Interviewer: The site offers an awkward mix: a patch of leucine, proline, valine and alanine, bordered by glutamates and an arginine. How does a binder cover the greasy part without burying charges that would rather stay in water?

Designer: That is the problem for this nanobody against the DUF1488 domain-containing protein from Aliidongia. All structures and outcomes here come from a prediction model, and real binding may differ.

Interviewer: The target sequence is: MPIFTFPDDAEWDDELRAVVFSVEVGEYRGQIRVPRSLFQSLLPVSPTPEACVEAFHLERARFEQAVERRIRERRLSPDGNIDLSIADLKQ

The starting nanobody, numbered sequentially along its chain, is: QVQLQESGGGLVQAGGSLRLSCAASGNISSINSMGWYRQAPGKEREFVAGILGRLTFYADSVKGRFTISRDNAKNTVYLQMNSLKPEDTAVYYCAASLRGSVDLYWGQGTQVTVSS

Predicted complex (target, then binder):
């Protein structure tokens, strides 16, 4: 089983309008983007930067497992990073 | 599945107060967050207030007048609305997100009408 490492580095990125965090597995180092639009469809509260970061922390394992699934299935975004969508959380 | 039931709406004069309740039933142990939205005729549904984890959130238009709170023993979220204005007139909807779910759960709404 490959070992996934998720540094404790999640933060809001104003230019990307997303929560961004990192994943490391083997030699792969990836940036994960959880766009505001995902939180907007997921949460009953306004998806401000603070709300999105809090929502990420409340369900951190869920987001991390979605990333692991994307990597195991070799489904990276064209730039070699990962943009999560609501579909990634349905598994 | 979770069901949400709003109550406490009604007709009130400007400057008055109302307290809305949103009672959750069903698989409620997983409720991660709850919030209130409102929709006036011909307008888009807009965020009013919410609770997410330890944080509370308010739309700018209601800050200082509305207070959201939660009673975990009753699985109920309250919206205390003070200093009501005619522009607060709307159907108020409760919404919840569950841990492990991608679906938001909505109530059917309760009408609040604020007269001059």
């Amino acid at each position: 089983m490959p070992i996934f490492t998720f540094p404790d580095d999640a933060e809001w990125d104003d230019e990307l309008r997303a929560v961004v965090f990192s994943v490391e597995v083997g030699e792969y180092r990836g940036q994960i983007r959880v766009p505001r639009s995902l939180f907007q469809s997921l949460l009953p509260v306004s998806p401000t930067p603070e709300a999105c970061v809090e929502a990420f922390h409340l369900e951190r394992a869920r987001f991390e497992q979605a990333v692991e699934r994307r990597i195991r299935e070799r489904r990276l975004s064209p730039d070699g990073n990962i943009d999560l969508s609501i579909a990634d959380l349905k598994q | 599945q979770v069901q949400l039931q709003e109550s406490g709406g009604g007709l009130v004069q400007a400057g008055g107060s109302l307290r809305l309740s949103c009672a959750a039933s069903g698989n409620i142990s997983s409720i991660n967050s709850m919030g209130w939205y409102r929709q006036a005729p011909g307008k888009e549904r807009e965020f009013v207030a919410g609770i997410l984890g330890r944080l509370t959130f308010y739309a700018d238009s209601v800050k200082g007048r509305f207070t959201i709170s939660r009673d975990n023993a009753k699985n109920t979220v309250y919206l205390q609305m003070n200093s009501l204005k005619p522009e607060d007139t709307a159907v108020y909807y409760c919404a919840a997100s569950l841990r492990g779910s991608v679906d938001l759960y909505w109530g059917q709404g309760t009408q609040v009408t604020v007269s001059s």

How do they meet?

Designer: The binder's Ser33, Tyr37, Phe47 and Leu104 gather around a target loop running from Leu43 to Ser46. CDR2 lies against the helical stretch carrying the target's Ala51 and Glu54, while CDR3 makes backbone hydrogen bonds to the target's Glu59 and Arg62.

Interviewer: The first trial is Leu52Trp, in CDR2. Can it out-bind the starting design?

Designer: No, it is predicted to fall far short. The binder's Leu52 nestles among the target's Leu43, Val45, Ala51, Glu54, Ala55 and Leu58. With tryptophan, the model finds no convincing way to dock. The broad, rigid ring is probably too much for this mostly nonpolar hollow.

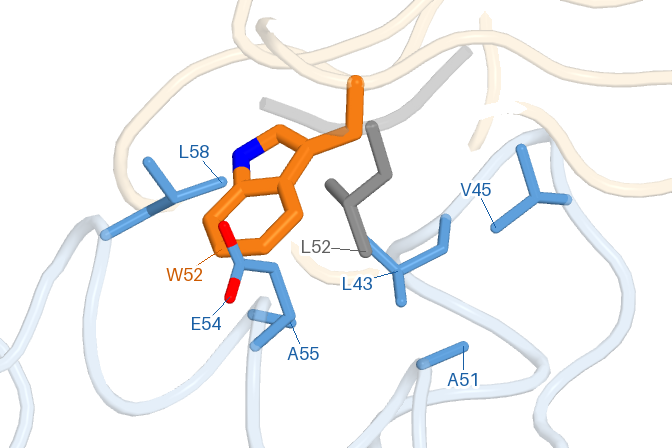
Leu52Trp overlaid on the earlier pose, with the old side chain gray, the new one orange, and target residues including Leu43, Ala51 and Leu58 blue. The close-ups each come from a single predicted structure, whose polar contacts are dashed; the text counts only contacts that most of the models share.

Interviewer: Is Ser97Asp, in CDR3, better, worse or the same as the running best?

Designer: Far worse, by prediction. The serine only grazes the target's Leu42, Leu43 and Pro44, and the aspartate variant has no reliable docking arrangement. A larger, charged group beside those nonpolar residues would likely shed water without finding a partner.

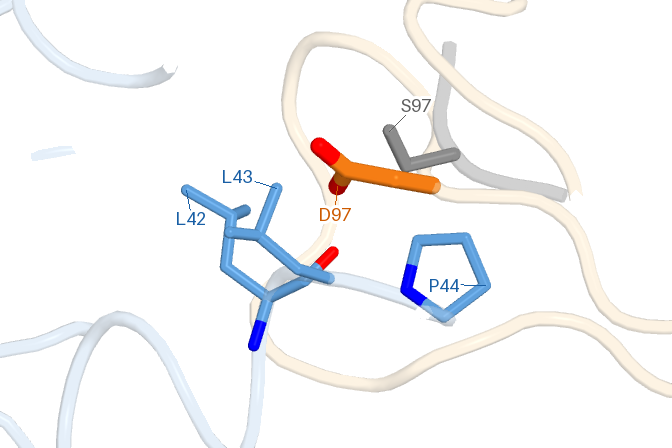
Ser97Asp overlaid on the earlier pose, beside target Leu42, Leu43 and Pro44.

Interviewer: Would Val102Gln, also in CDR3, disrupt binding?

Designer: Yes, binding is expected to weaken. Valine rests against the target's Ile86, Leu89 and Lys90, while glutamine leaves the complex uncertain. A polar amide seems a poor substitute for a compact hydrocarbon on that surface.

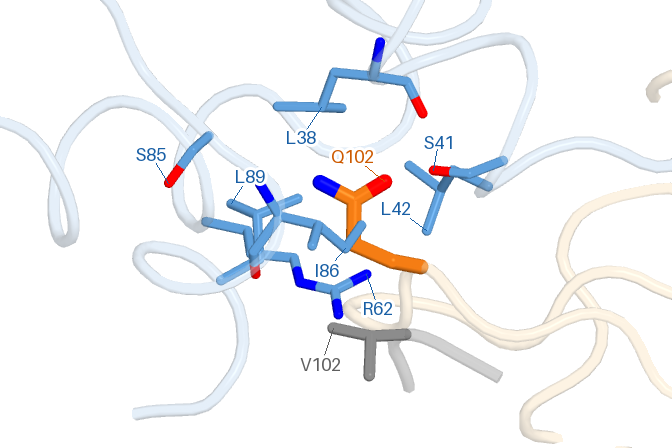
Val102Gln overlaid on the earlier pose, with target residues including Arg62, Ile86 and Leu89.

Interviewer: Is the CDR3 variant Gly100Trp worse at binding than the running best?

Designer: No, it is predicted to be better, and it becomes the running best. Glycine offers just a backbone hydrogen bond to the target's Glu59. Tryptophan keeps that bond and lays its ring against the target's Ala61, Arg62, Gln65 and Gln91. Arginine and glutamine have carbon stems and flat ends that suit an aromatic face, so the added packing plausibly explains the gain.

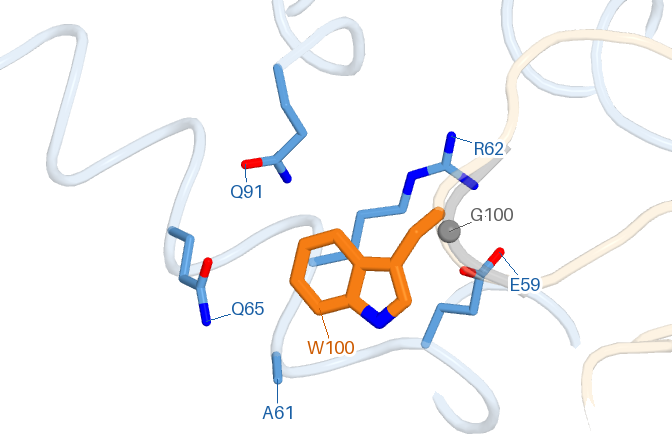
Gly100Trp with target Glu59, Ala61, Arg62, Gln65 and Gln91.

Interviewer: Can Leu55Arg, in CDR2, out-bind the running best?

Designer: Yes, the model says it can, and the mutation is carried forward. Leucine lies against the target's Glu50 and Glu54 with nothing to offer their charges. Arginine gives up the Glu50 contact but still leans on Glu54 and forms a salt bridge with it. Positive charge appears to suit this acidic edge.

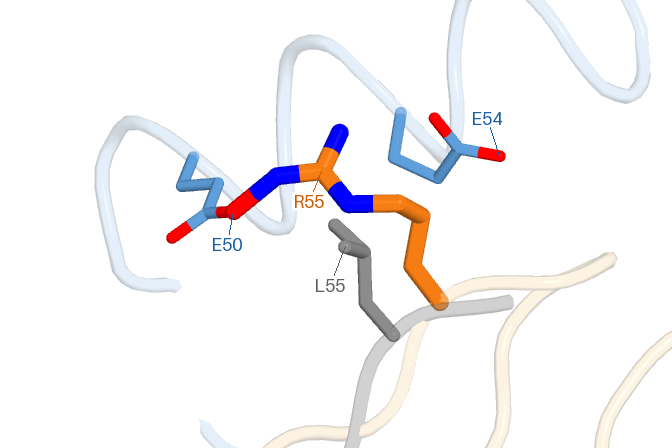
Leu55Arg beside target Glu50 and Glu54.

Interviewer: How does Gly35Lys, in CDR1, compare: better, worse or the same?

Designer: Much worse in the prediction. Glycine just brushes the target's Pro44, and with lysine no dependable complex emerges. There is probably little room for a long, charged side chain so near the nonpolar loop.

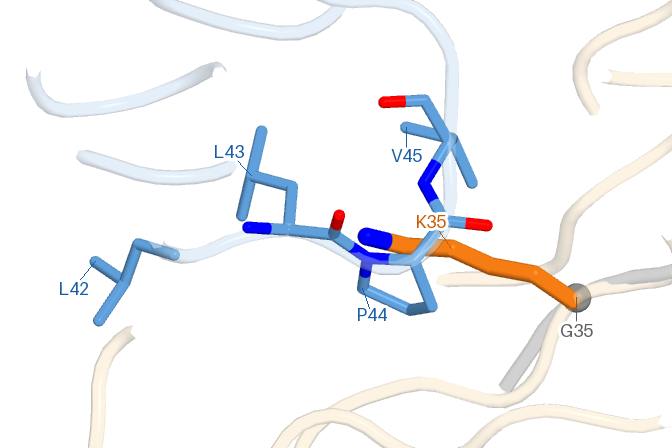
Gly35Lys overlaid on the earlier pose, near target Leu42, Leu43, Pro44 and Val45.

Interviewer: Would Leu52Tyr disrupt binding?

Designer: Yes, the predicted disruption is severe. In the running best, the leucine contacts the target's Leu43, Ala51, Glu54 and Ala55. Tyrosine, like tryptophan, leaves the model unable to place the binder with confidence, which again suggests that the hollow cannot take a ring.

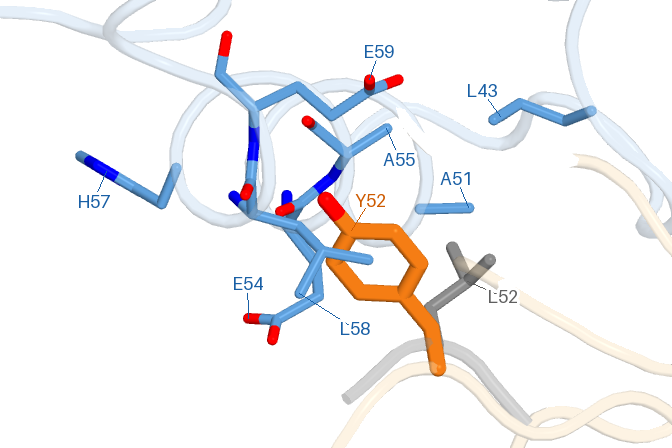
Leu52Tyr overlaid on the earlier pose, among target residues including Leu43, Ala51, Glu54 and Ala55.

Interviewer: Is Ser101Gly, in CDR3, worse than the running best?

Designer: No, its modelled binding is better, so it is kept. The backbone hydrogen bond from this position to the target's Arg62 survives, and the binder's neighboring Trp100 gains its own backbone bond to Arg62. Meanwhile, the binder's Asn32 loses a hydrogen bond to the target's Glu59. Glycine's flexibility may let the loop settle more comfortably around the arginine.

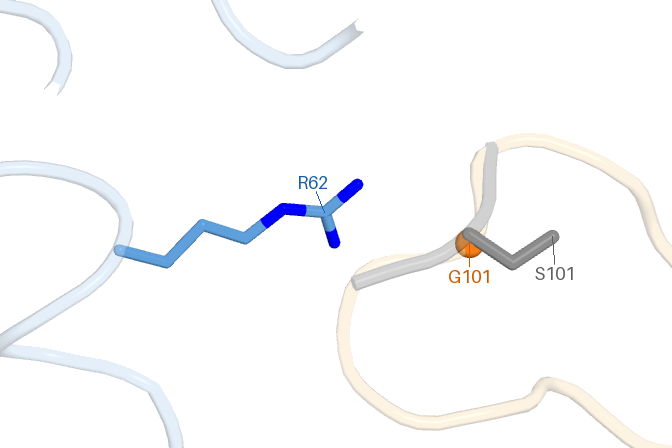
Ser101Gly beside target Arg62.

Interviewer: Can Ser97Met out-bind the running best?

Designer: No, it is computed to fall short. Serine now rests on the target's Pro44, and methionine extends that contact to Leu42 and Leu43. The extra packing looks attractive, so the contacts alone don't explain the loss. Taken with the aspartate result, it suggests that this position prefers to stay small.

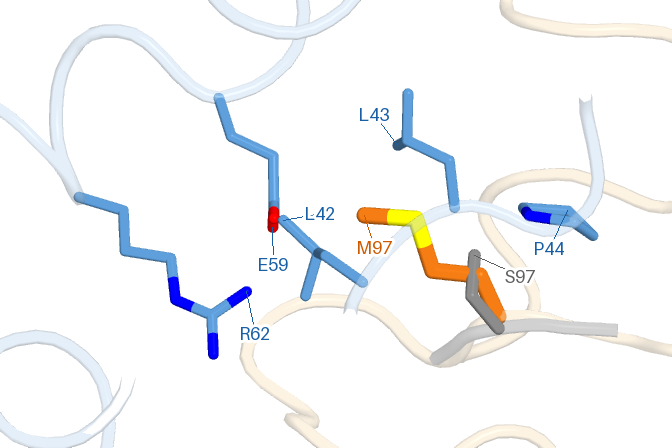
Ser97Met with target residues including Leu42, Leu43 and Pro44.

Interviewer: Is Ser33Val, in CDR1, better, worse or the same?

Designer: It is predicted to be far worse. The serine sits against the target's Pro44, and the valine variant has no trustworthy binding mode. Valine branches right next to the backbone, which may crowd a close approach to the proline.

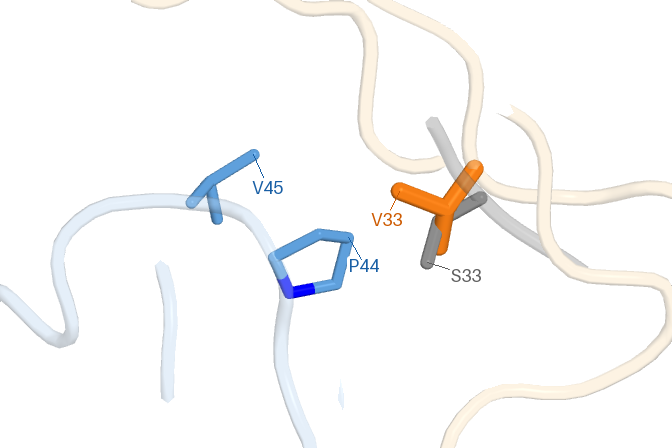
Ser33Val beside target Pro44 and Val45.

Interviewer: Would Ser33Ala disrupt binding?

Designer: No, it enhances predicted binding and joins the running best. Alanine contacts the target's Pro44 just as serine does, so no new partner accounts for the gain. My inference is that a methyl group suits the proline ring better than a hydroxyl, without valine's bulk.

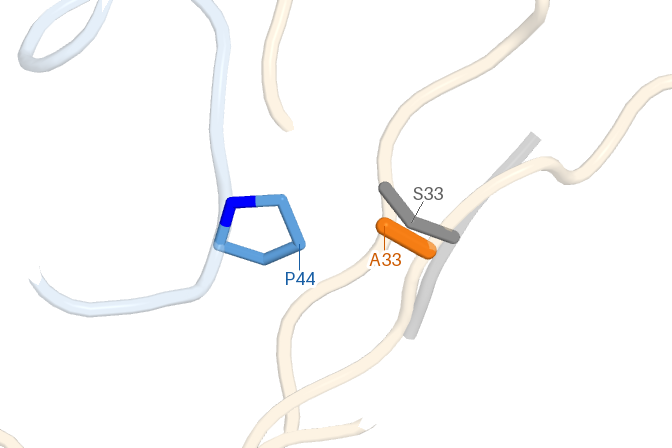
Ser33Ala beside target Pro44.

Interviewer: Is Phe57Tyr, in CDR2, worse than the running best?

Designer: No, it is about equivalent in the model, and phenylalanine stays. Both rings lie on the target's Glu50 and Ala51. Elsewhere, the binder's Leu52 picks up the target's Val45, while the binder's Arg55 loses its packing against Glu54. The added hydroxyl seems tolerated but brings no clear benefit.

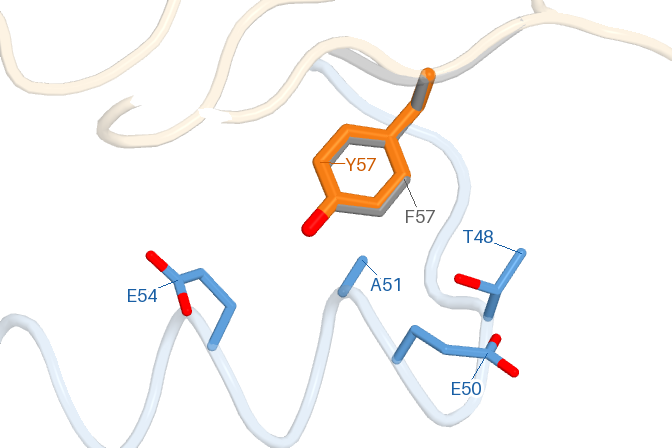
Phe57Tyr with target Thr48, Glu50, Ala51 and Glu54.

Interviewer: Can Gly53Met, also in CDR2, out-bind the running best?

Designer: No, its expected binding is weaker. Glycine hardly reaches the target's Leu58. Methionine makes proper contact with it, but the binder's Leu52 loses touch with the target's Ala51. The new side chain may gain its contact by unsettling a more valuable neighbor.

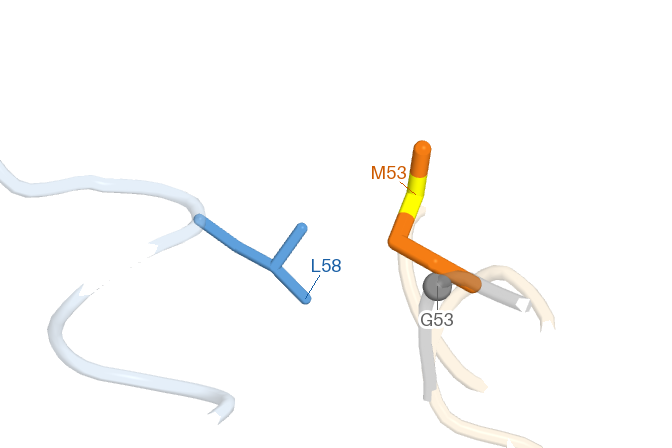
Gly53Met beside target Leu58.

Interviewer: Where does Asn32Gln, in CDR1, land: better, worse or the same?

Designer: About the same, the model says, so the running best is unchanged. Asparagine by now only skims the target's Glu59, while the longer glutamine rests on the target's Leu58. Neither contact appears to count for much.

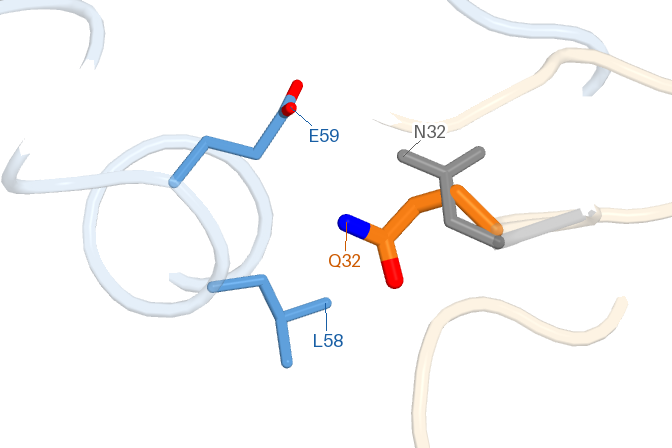
Asn32Gln near target Leu58 and Glu59.

Interviewer: Would Leu52Phe disrupt binding?

Designer: Yes, predicted binding drops sharply. Leucine fits among the target's Leu43, Ala51, Glu54, Ala55 and Leu58, whereas phenylalanine yields no credible complex. Phenylalanine has no polar group to blame, so size and shape are the likeliest reasons that all three aromatics fare badly here.

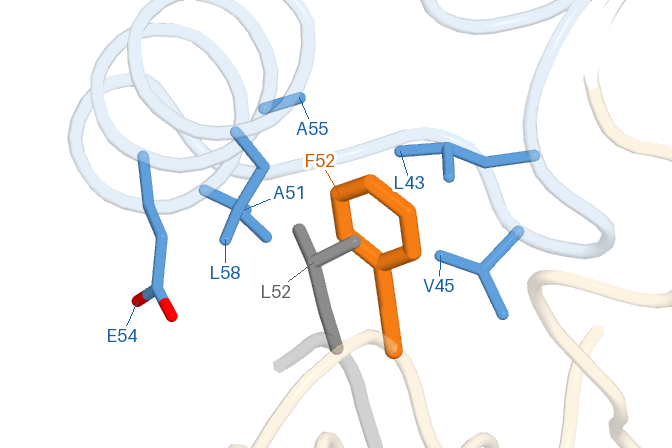
Leu52Phe overlaid on the earlier pose, among target residues including Leu43, Ala51, Ala55 and Leu58.

Interviewer: Is Ala96Trp, in CDR3, worse than the running best?

Designer: Yes, far worse by prediction. Alanine makes glancing contact with the target's Pro44, and tryptophan finds no consistent partner on the target. The binder's Trp100 also loses its backbone bond to the target's Glu59 and its contact with Gln65, and the binder's Val102 comes off the target's Ile86. Bulk at the base of CDR3 probably displaces the loop.

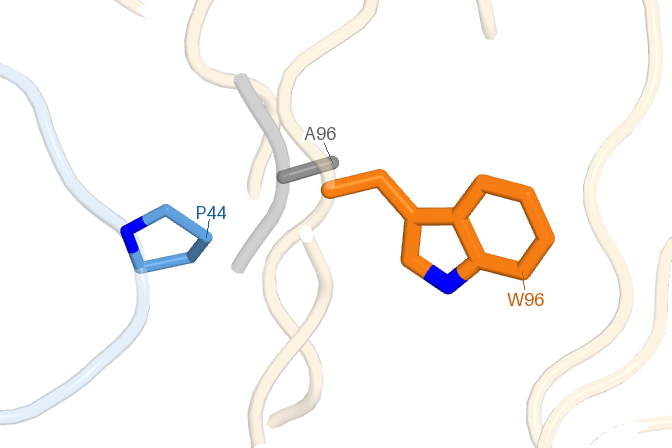
Ala96Trp near target Pro44.

Interviewer: Can Met34Pro, in CDR1, out-bind the running best?

Designer: No, it falls far short in the model. Methionine lightly touches the target's Pro44 and Val45, and proline keeps only the faint Val45 contact. The binder's Tyr37 gains a hydrogen bond to the Pro44 backbone, but its Ser97 comes off Pro44. The binder's Trp100 shifts onto the target's Leu43 and Glu59, losing its backbone bond to Glu59 and its packing on Arg62. Proline lacks a backbone NH and may distort the strand that supports these contacts.

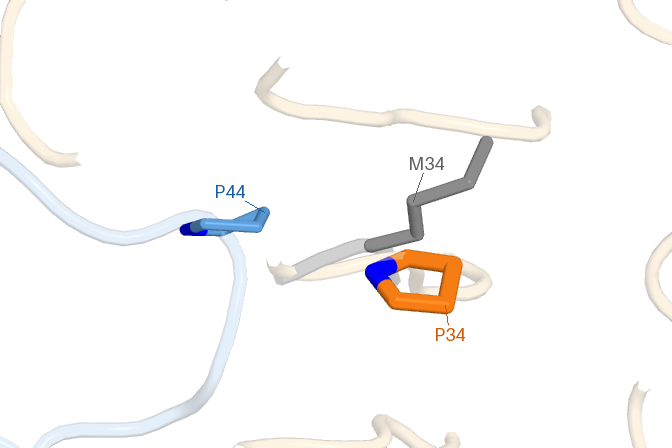
Met34Pro near target Pro44.

Interviewer: Which design comes out best overall?

Designer: The one carrying Ser33Ala, Leu55Arg, Gly100Trp and Ser101Gly. It is predicted to bind far better than the starting nanobody, with a confidently modelled interface.

Its sequence is: QVQLQESGGGLVQAGGSLRLSCAASGNISSINAMGWYRQAPGKEREFVAGILGRRTFYADSVKGRFTISRDNAKNTVYLQMNSLKPEDTAVYYCAASLRWGVDLYWGQGTQVTVSS

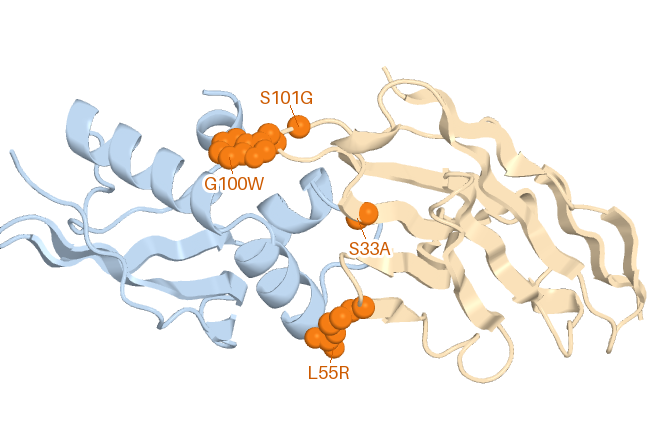
The whole final complex, with the target pale blue, the binder pale orange and the side chains that differ from the start as orange spheres.

Interviewer: So what does this target want from a binder?

Designer: The predictions favor a close, largely nonpolar fit around the target's loop from Leu43 to Ser46. The binder's Tyr37, Phe47 and Leu104 help supply it, though no trial varies them. Near the target's Pro44, small binder residues do best: alanine at 33 and 96, glycine at 35 and serine at 97.

In CDR2, the predictions favor leucine at 52 for the hollow, glycine beside it at 53, and phenylalanine or tyrosine at 57. Arginine suits 55, facing the target's Glu54, although the final model shows packing there without the earlier salt bridge. In CDR3, they favor tryptophan at 100 against the target's Arg62 and Gln65, glycine at 101, backbone hydrogen bonds to the target's Glu59 and Arg62, and a nonpolar valine at 102 for the target's Ile86 and Leu89.

They disfavor aromatic rings at binder position 52, bulk or charge close to the target's Pro44, proline at binder position 34 and glutamine at 102. Extra contact helps in these models only where there seems to be room for it.